# Side-chain swaps in a nanobody against N(4)-acetylcytidine amidohydrolase

The target is N(4)-acetylcytidine amidohydrolase from *Vibrio vulnificus*.

Target sequence: MTAPTKMTFFSRFEADILAGKKTITIRDESEKDYQPGTTVEVSTLEEGRVFCQLKILSVEPIAFSELNEFHAEQENMTLATLKEVIQEIYPGIEQLYVIQYQRV

Starting nanobody, numbered sequentially rather than by an antibody scheme: QVQLVETGGGLVQPGGSLRLSCTASGFTVSEAFMYWVRQAPGKGLEWLSGIMRVFDDGSYARSVKGRFTISRDNAKNTLYLQMNSLQPDDTAVYFCVKLELRIGRGGKELYWGQGTQVTVSS

Backbone model:
């Protein structure tokens, strides 16, 4: 298995990613295999339009209950909104992975 | 059983406006990921707009941003697409789509309406 080379985001997050305001993404187990030090091609979920490259810095497990204001700041949203978004995407999830990245 | 029924298509002159409606049954529109997608003659599918439960504003493809507005009416369980400044290349069949996300192995599942024809011609 090779490390994934592509990553998708809802298009609403594109501007924040490009501006450096959103520096993490929080994913389920199906996306835990990104490798620190690698670069991924980033596209919108809705259109598949490539809009940047990101270097993966770290991938760390976290429980949903452990999400805090630091994660919310790195996601550029309130903690309440962050938890609602995660529950909308992954209803009932407990085990998550914080993927830290930087624009290259 | 999920069902989506689009209405409101028709013939309109360039520069005109139409509002498409998508009436849903089997689920609550305000709690779902909802999209509008179109297919012009001889072309592939083009995503136009979407709305998520958590966010009140819509997302738009660059081709329609500023001209199209997605909205929903919770009381009528209905999704709308307001289309302004229509041009001949907006001619297409327009589909309402529900995106269902599933955790783990599930990935994504799409539920489609039958579509409604929009024709922009003088």
């Amino acid at each position: 298995m090779t490390a994934p080379t592509k990553m998708t985001f809802f298009s609403r997050f594109e501007a924040d990613i490009l501006a450096g305001k959103k520096t993490i993404t929080i994913r389920d187990e199906s996306e835990k295999d990104y490798q620190p030090g690698t670069t991924v091609e980033v596209s919108t979920l809705e259109e598949g339009r490539v809009f940047c490259q990101l270097k993966i810095l770290s991938v760390e497990p976290i429980a949903f209950s452990e999400l805090n204001e630091f994660h919310a700041e790195q996601e550029n949203m309130t903690l309440a909104t962050l938890k609602e978004v995660i529950q909308e995407i992954y209803p009932g999830i407990e085990q998550l992975y914080v993927i830290q990245y930087q624009r290259v | 059983q999920v069902q989506l029924v689009e209405t409101g298509g028709g013939l309109v002159q360039p520069g005109g406006s139409l509002r498409l409606s998508c009436t849903a049954s089997g689920f609550t529109v305000s709690e779902a990921f909802m999209y509008w997608v179109r297919q012009a003659p001889g072309k592939g599918l083009e995503w136009l707009s979407g709305i998520m439960r958590v966010f009140d504003d819509g997302s738009y493809a660059r081709s329609v941003k500023g001209r199209f507005t997605i909205s929903r009416d919770n009381a009528k369980n209905t999704l709308y697409l307001q289309m302004n400044s229509l041009q001949p290349d907006d001619t297409a069949v327009y589909f309402c789509v529900k995106l269902e996300l599933r955790i783990g192995r599930g990935g994504k599942e799409l539920y489609w309406g039958q579509g409604t024809q929009v024709t922009v011609s003088s």

All structures and effects on binding are computed, so they are plausible estimates rather than measurements.

## Trial 1: M52W+F55Q

Introducing M52W+F55Q is predicted to lower binding sharply. In the starting design, our baseline, these CDR2 residues cover hydrophobic surface: M52 meets target F10 and E88, and F55 meets target R12, F13, T81 and V85. The variant cannot be placed reliably. Crowding at 52 or polarity at 55 could be responsible.

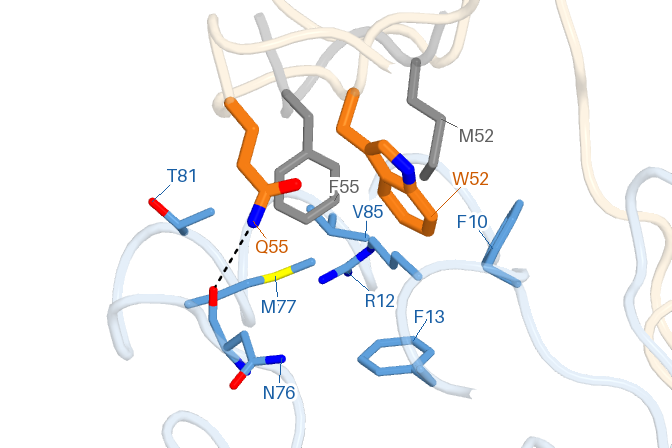
M52W+F55Q near target F10, R12, F13 and V85, with old side chains gray, new ones orange and target residues blue. Here and below, any dashes link polar atoms that lie close in one sampled model; the text follows the consensus of the predictions, so the two can differ.

## Trial 2: D57W

With D57W in place, the binder is expected to fall far below the baseline. D57 in CDR2 forms a salt bridge with target R12, whereas the variant finds no convincing pose. Tryptophan removes the complementary charge and adds bulk, and either could matter.

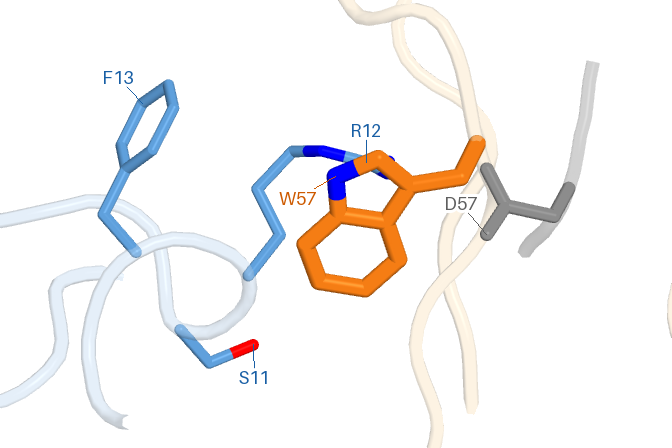
D57W laid onto the earlier pose, beside target S11, R12 and F13.

## Trial 3: I103G

Here I103G greatly raises predicted binding and sets a new baseline. I103 in CDR3 rests against target Y90 and P91, while glycine only grazes target D28 and S30. Binder R105 now reaches target R27 despite their like charges, binder S59 meets target R12, and binder R62 leaves target R49. Glycine probably lets the loop settle more comfortably.

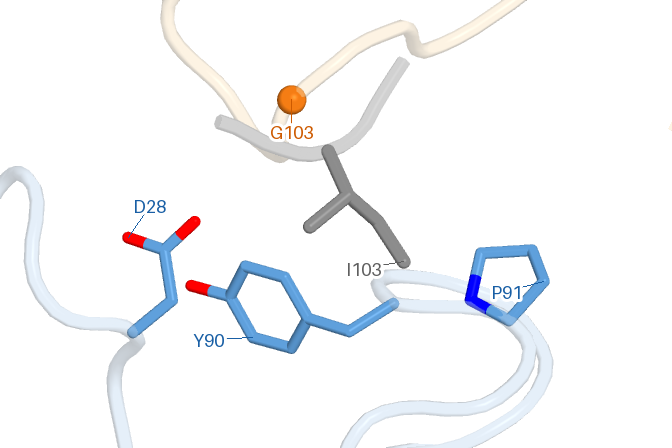
I103G near target D28, Y90 and P91.

## Trial 4: F33K+M52K

Carrying F33K+M52K, the binder forms a much weaker predicted interaction than the baseline. F33 in CDR1 and M52 in CDR2 both touch target F10 and E88. Lysines might seem suited to that glutamate, but no reliable pose emerges, perhaps because burying charge beside the phenyl ring is costly.

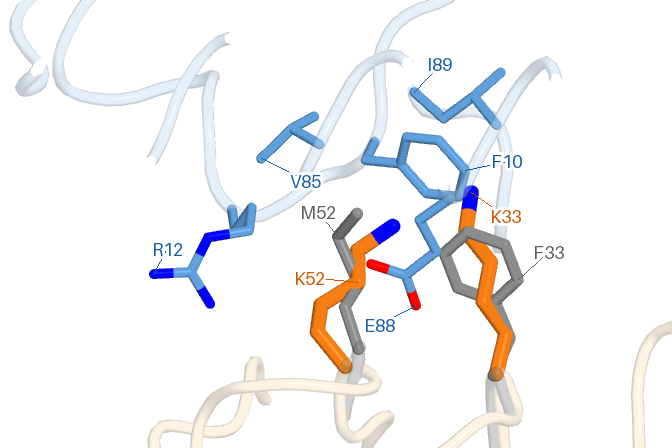
F33K+M52K laid onto the earlier pose, near target F10, R12 and E88.

## Trial 5: F55Y+G103Y

Introducing F55Y+G103Y is expected to cut binding steeply. Binder Y55 keeps target R12 and T81 but loses F13 and V85, suggesting that its hydroxyl suits this patch poorly. Binder Y103 finds no stable partner, and nearby R105 loses target R27 and its hydrogen bond to target Y90. The two effects cannot be separated.

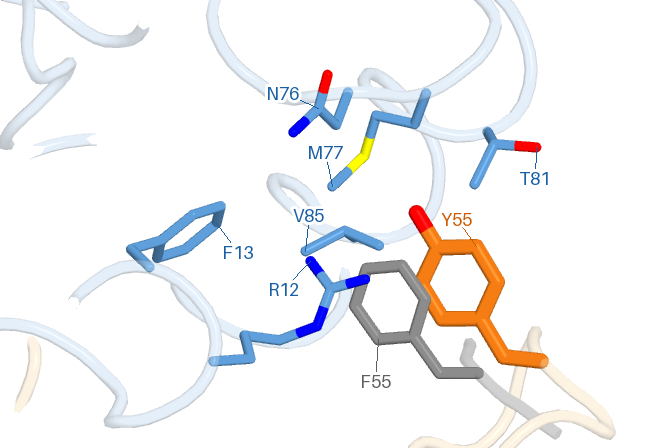
F55Y near target R12, F13, T81 and V85.

## Trial 6: F33I+G106K

With F33I+G106K in place, the binder is predicted to outbind the baseline, and both swaps are kept. Binder I33 touches target F10 and E88, as phenylalanine does. In CDR3, G106 has no lasting contact, whereas lysine lies against target S30 and hydrogen-bonds to its backbone. That bond is an attractive explanation, but either swap could supply the gain.

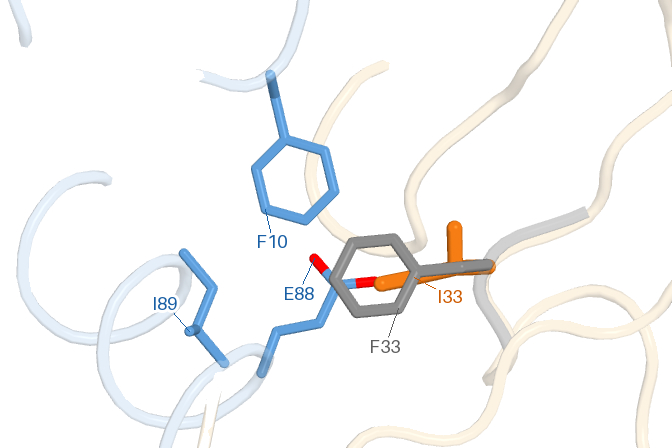
F33I near target F10, E88 and I89.

## Trial 7: R53H

Here R53H lowers predicted binding. Either residue at this CDR2 position contacts target E88 and bonds to it through the binder's backbone. Only arginine also hydrogen-bonds to the backbone of target E84, which histidine is probably too short to reach. A new salt bridge from binder R105 to target E31 does not compensate.

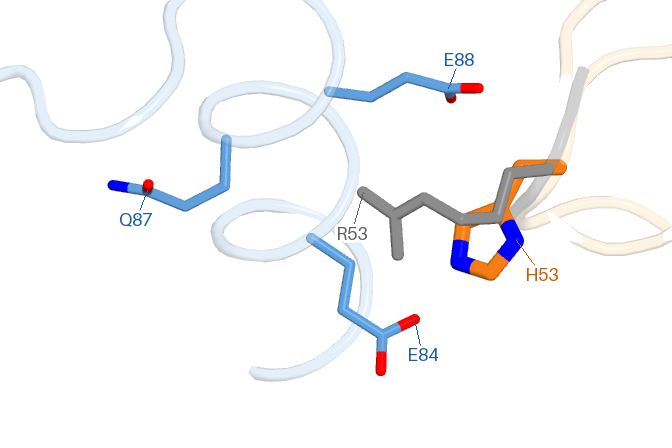
R53H near target E84, Q87 and E88.

## Trial 8: M52W

Carrying M52W alone, the binder has a weaker modelled interaction than the baseline. Tryptophan keeps target F10 and R12 but gives up E88. Binder I33 also loses target F10, and binder R53 its bond to target E84. Although contacts form elsewhere, the rigid ring seems to displace neighbours that flexible methionine accommodates.

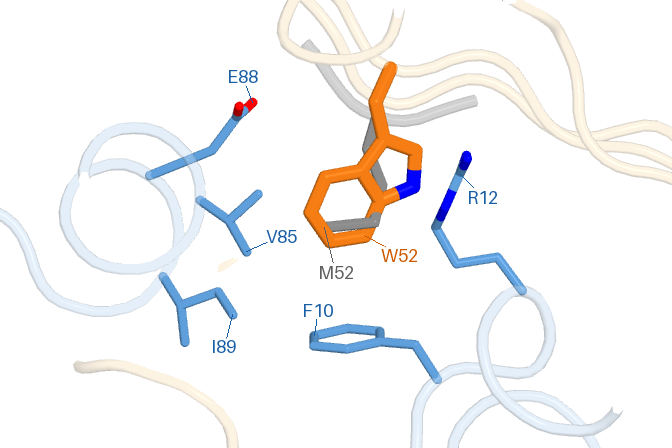
M52W near target F10, R12 and E88.

## Trial 9: R105G

Introducing R105G is predicted to reduce binding. Binder R105 sits near the like charge of target R27, but it also lies along R27 and I89 and hydrogen-bonds to target Y90. Glycine only brushes target D28, S30 and Y90. The arginine's contacts apparently outweigh any repulsion.

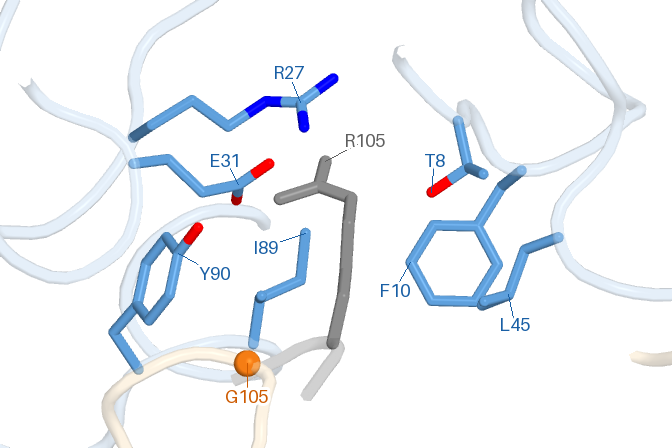
R105G near target R27, I89 and Y90.

## Trial 10: F55R+R105Y

With F55R+R105Y in place, the binder is expected to underperform the baseline. Binder R55 brings positive charge close to target R12 and keeps T81 while losing F13 and V85. Binder Y105 lies against target F10, R27 and L45 but lacks the hydrogen bond to Y90. Both changes could contribute.

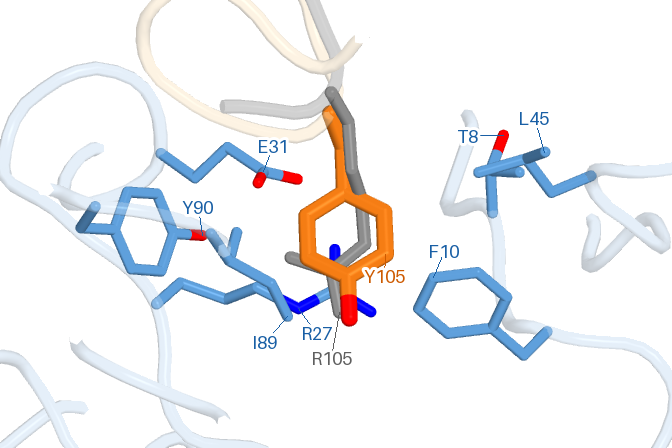
R105Y near target F10, R27, L45 and Y90.

## Trial 11: I33L

Here I33L raises predicted binding and joins the baseline. Leucine keeps target F10 and lets go of E88. Meanwhile binder Y35 gains a hydrogen bond to target E46, and binder L99 settles against target L45 and E46. Moving the side-chain branch away from the backbone may let the binder sit better against this target loop.

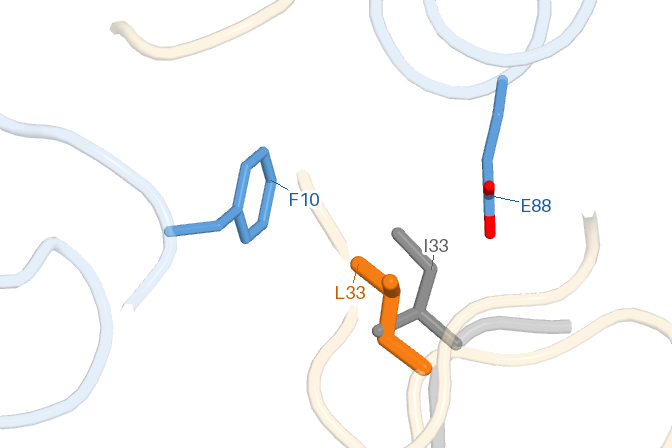
I33L near target F10 and E88.

## Trial 12: L101Q

Carrying L101Q, the binder makes a far weaker predicted interaction than the baseline. L101 in CDR3 spans a hydrophobic cluster of target F10, L45 and I89. Glutamine retains only I89, adding a hydrogen bond to its backbone, and binder L99 and R105 both lose target L45. The polar bond seems a poor exchange for that nonpolar packing.

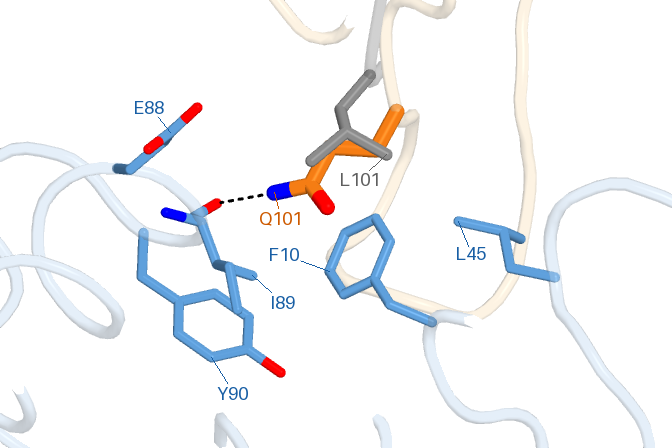
L101Q near target F10, L45 and I89.

## Trial 13: V54Y+G104Y

Introducing V54Y+G104Y is predicted to weaken binding greatly. In CDR2, Y54 adds target T81 to valine's contacts with E84 and V85. In CDR3, G104 skims target I89 and Y90, while tyrosine engages both, plus F10 and R27. However, the pose shifts, breaking the hydrogen bonds from binder Y35 to target E46 and binder R53 to target E88. One or both rings may push the binder out of register.

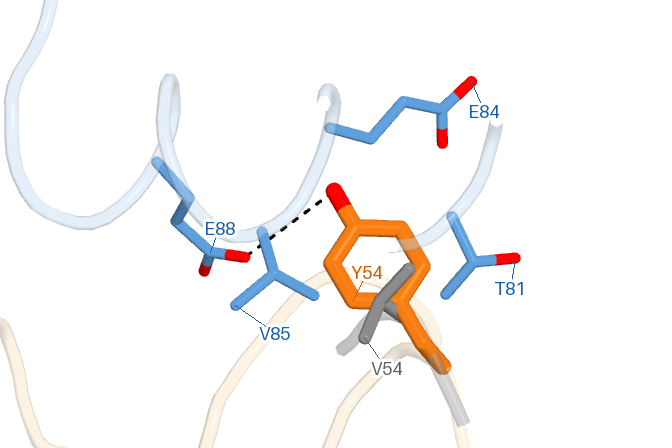
V54Y near target T81, E84, V85 and E88.

## Trial 14: L33P+G58A

With L33P+G58A in place, the binder is expected to trail the baseline badly. Proline loses leucine's contact with target F10 and scarcely reaches E88, while position 58 in CDR2 has no stable contact before or after. Binder M52 and R53 both come away from target E88. Each swap restricts the backbone, so either might distort these loops.

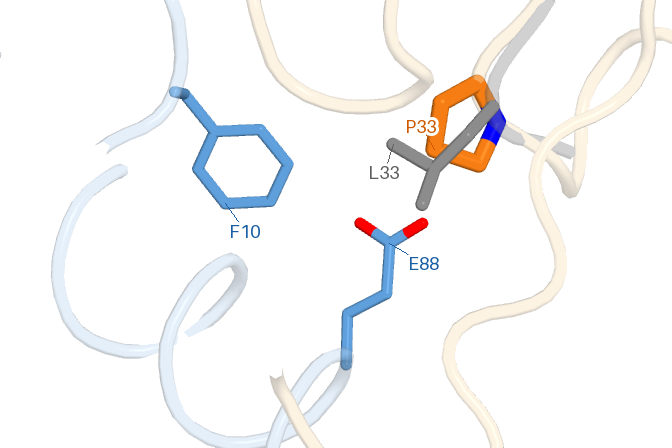
L33P near target F10 and E88.

## Trial 15: G104S

Here G104S lowers predicted binding. Serine keeps glycine's glancing contacts with target I89 and Y90 and also grazes D28, which explains little. Binder L99, L101 and R105 all lose target L45, however, suggesting that the shape of CDR3 depends on this glycine.

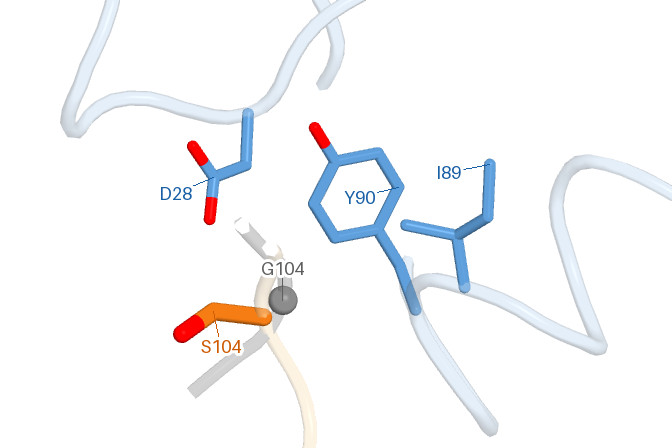
G104S near target D28, I89 and Y90.

## Trial 16: G58E

Carrying G58E, the binder has a much weaker computed interaction than the baseline. Glycine has no steady partner, whereas glutamate forms a salt bridge with target R12. Yet binder M52 loses target F10, and binder R53 loses its packing and backbone bond with target E88. A side chain here probably rearranges CDR2 at a cost the bridge cannot repay.

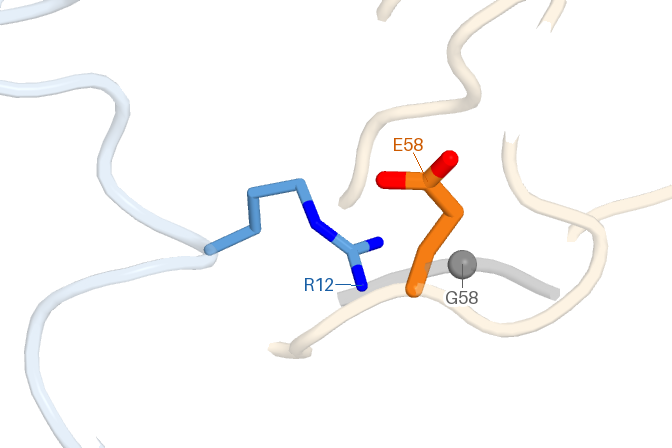
G58E beside target R12.

## What the target wants from a binder

The best design is that of trial 11. It differs from the start by F33L+I103G+G106K and is predicted to bind far better.

Final sequence: QVQLVETGGGLVQPGGSLRLSCTASGFTVSEALMYWVRQAPGKGLEWLSGIMRVFDDGSYARSVKGRFTISRDNAKNTLYLQMNSLQPDDTAVYFCVKLELRGGRKGKELYWGQGTQVTVSS

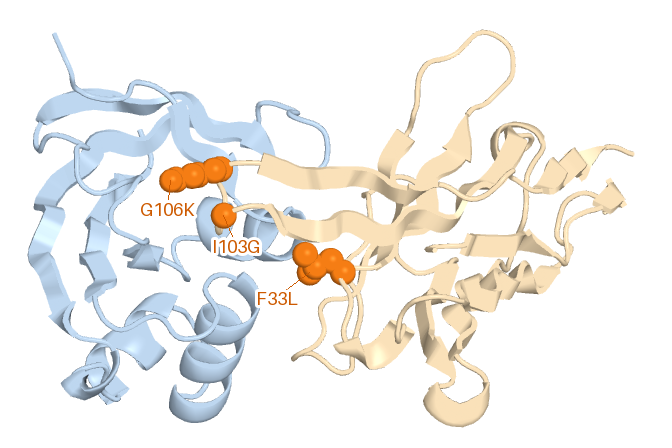
The final complex, with the target pale blue, the binder pale orange and the side chains that differ from the start as orange spheres.

The predictions favor nonpolar side chains around target F10, supplied by binder L33, M52 and L101, with binder L99 extending the cover to target L45. Leucine does better than isoleucine at 33 or glutamine at 101, and methionine better than tryptophan at 52. Binder V54 and F55 cover the target helix around V85, although their replacements are tested only in pairs.

Around this core, the favored polar contacts join binder D57 to target R12, binder Y35 to target E46, the backbone of binder R53 to target E88, and binder R105 to target Y90. Binder K106 reaches target S30, but its own contribution is unresolved.

The predictions also favor glycine at binder positions 58, 103 and 104, probably for the loop shapes it permits. They argue against polar groups in the hydrophobic core, bulk that displaces neighbours, and new hydrogen bonds or salt bridges that come at the expense of existing packing.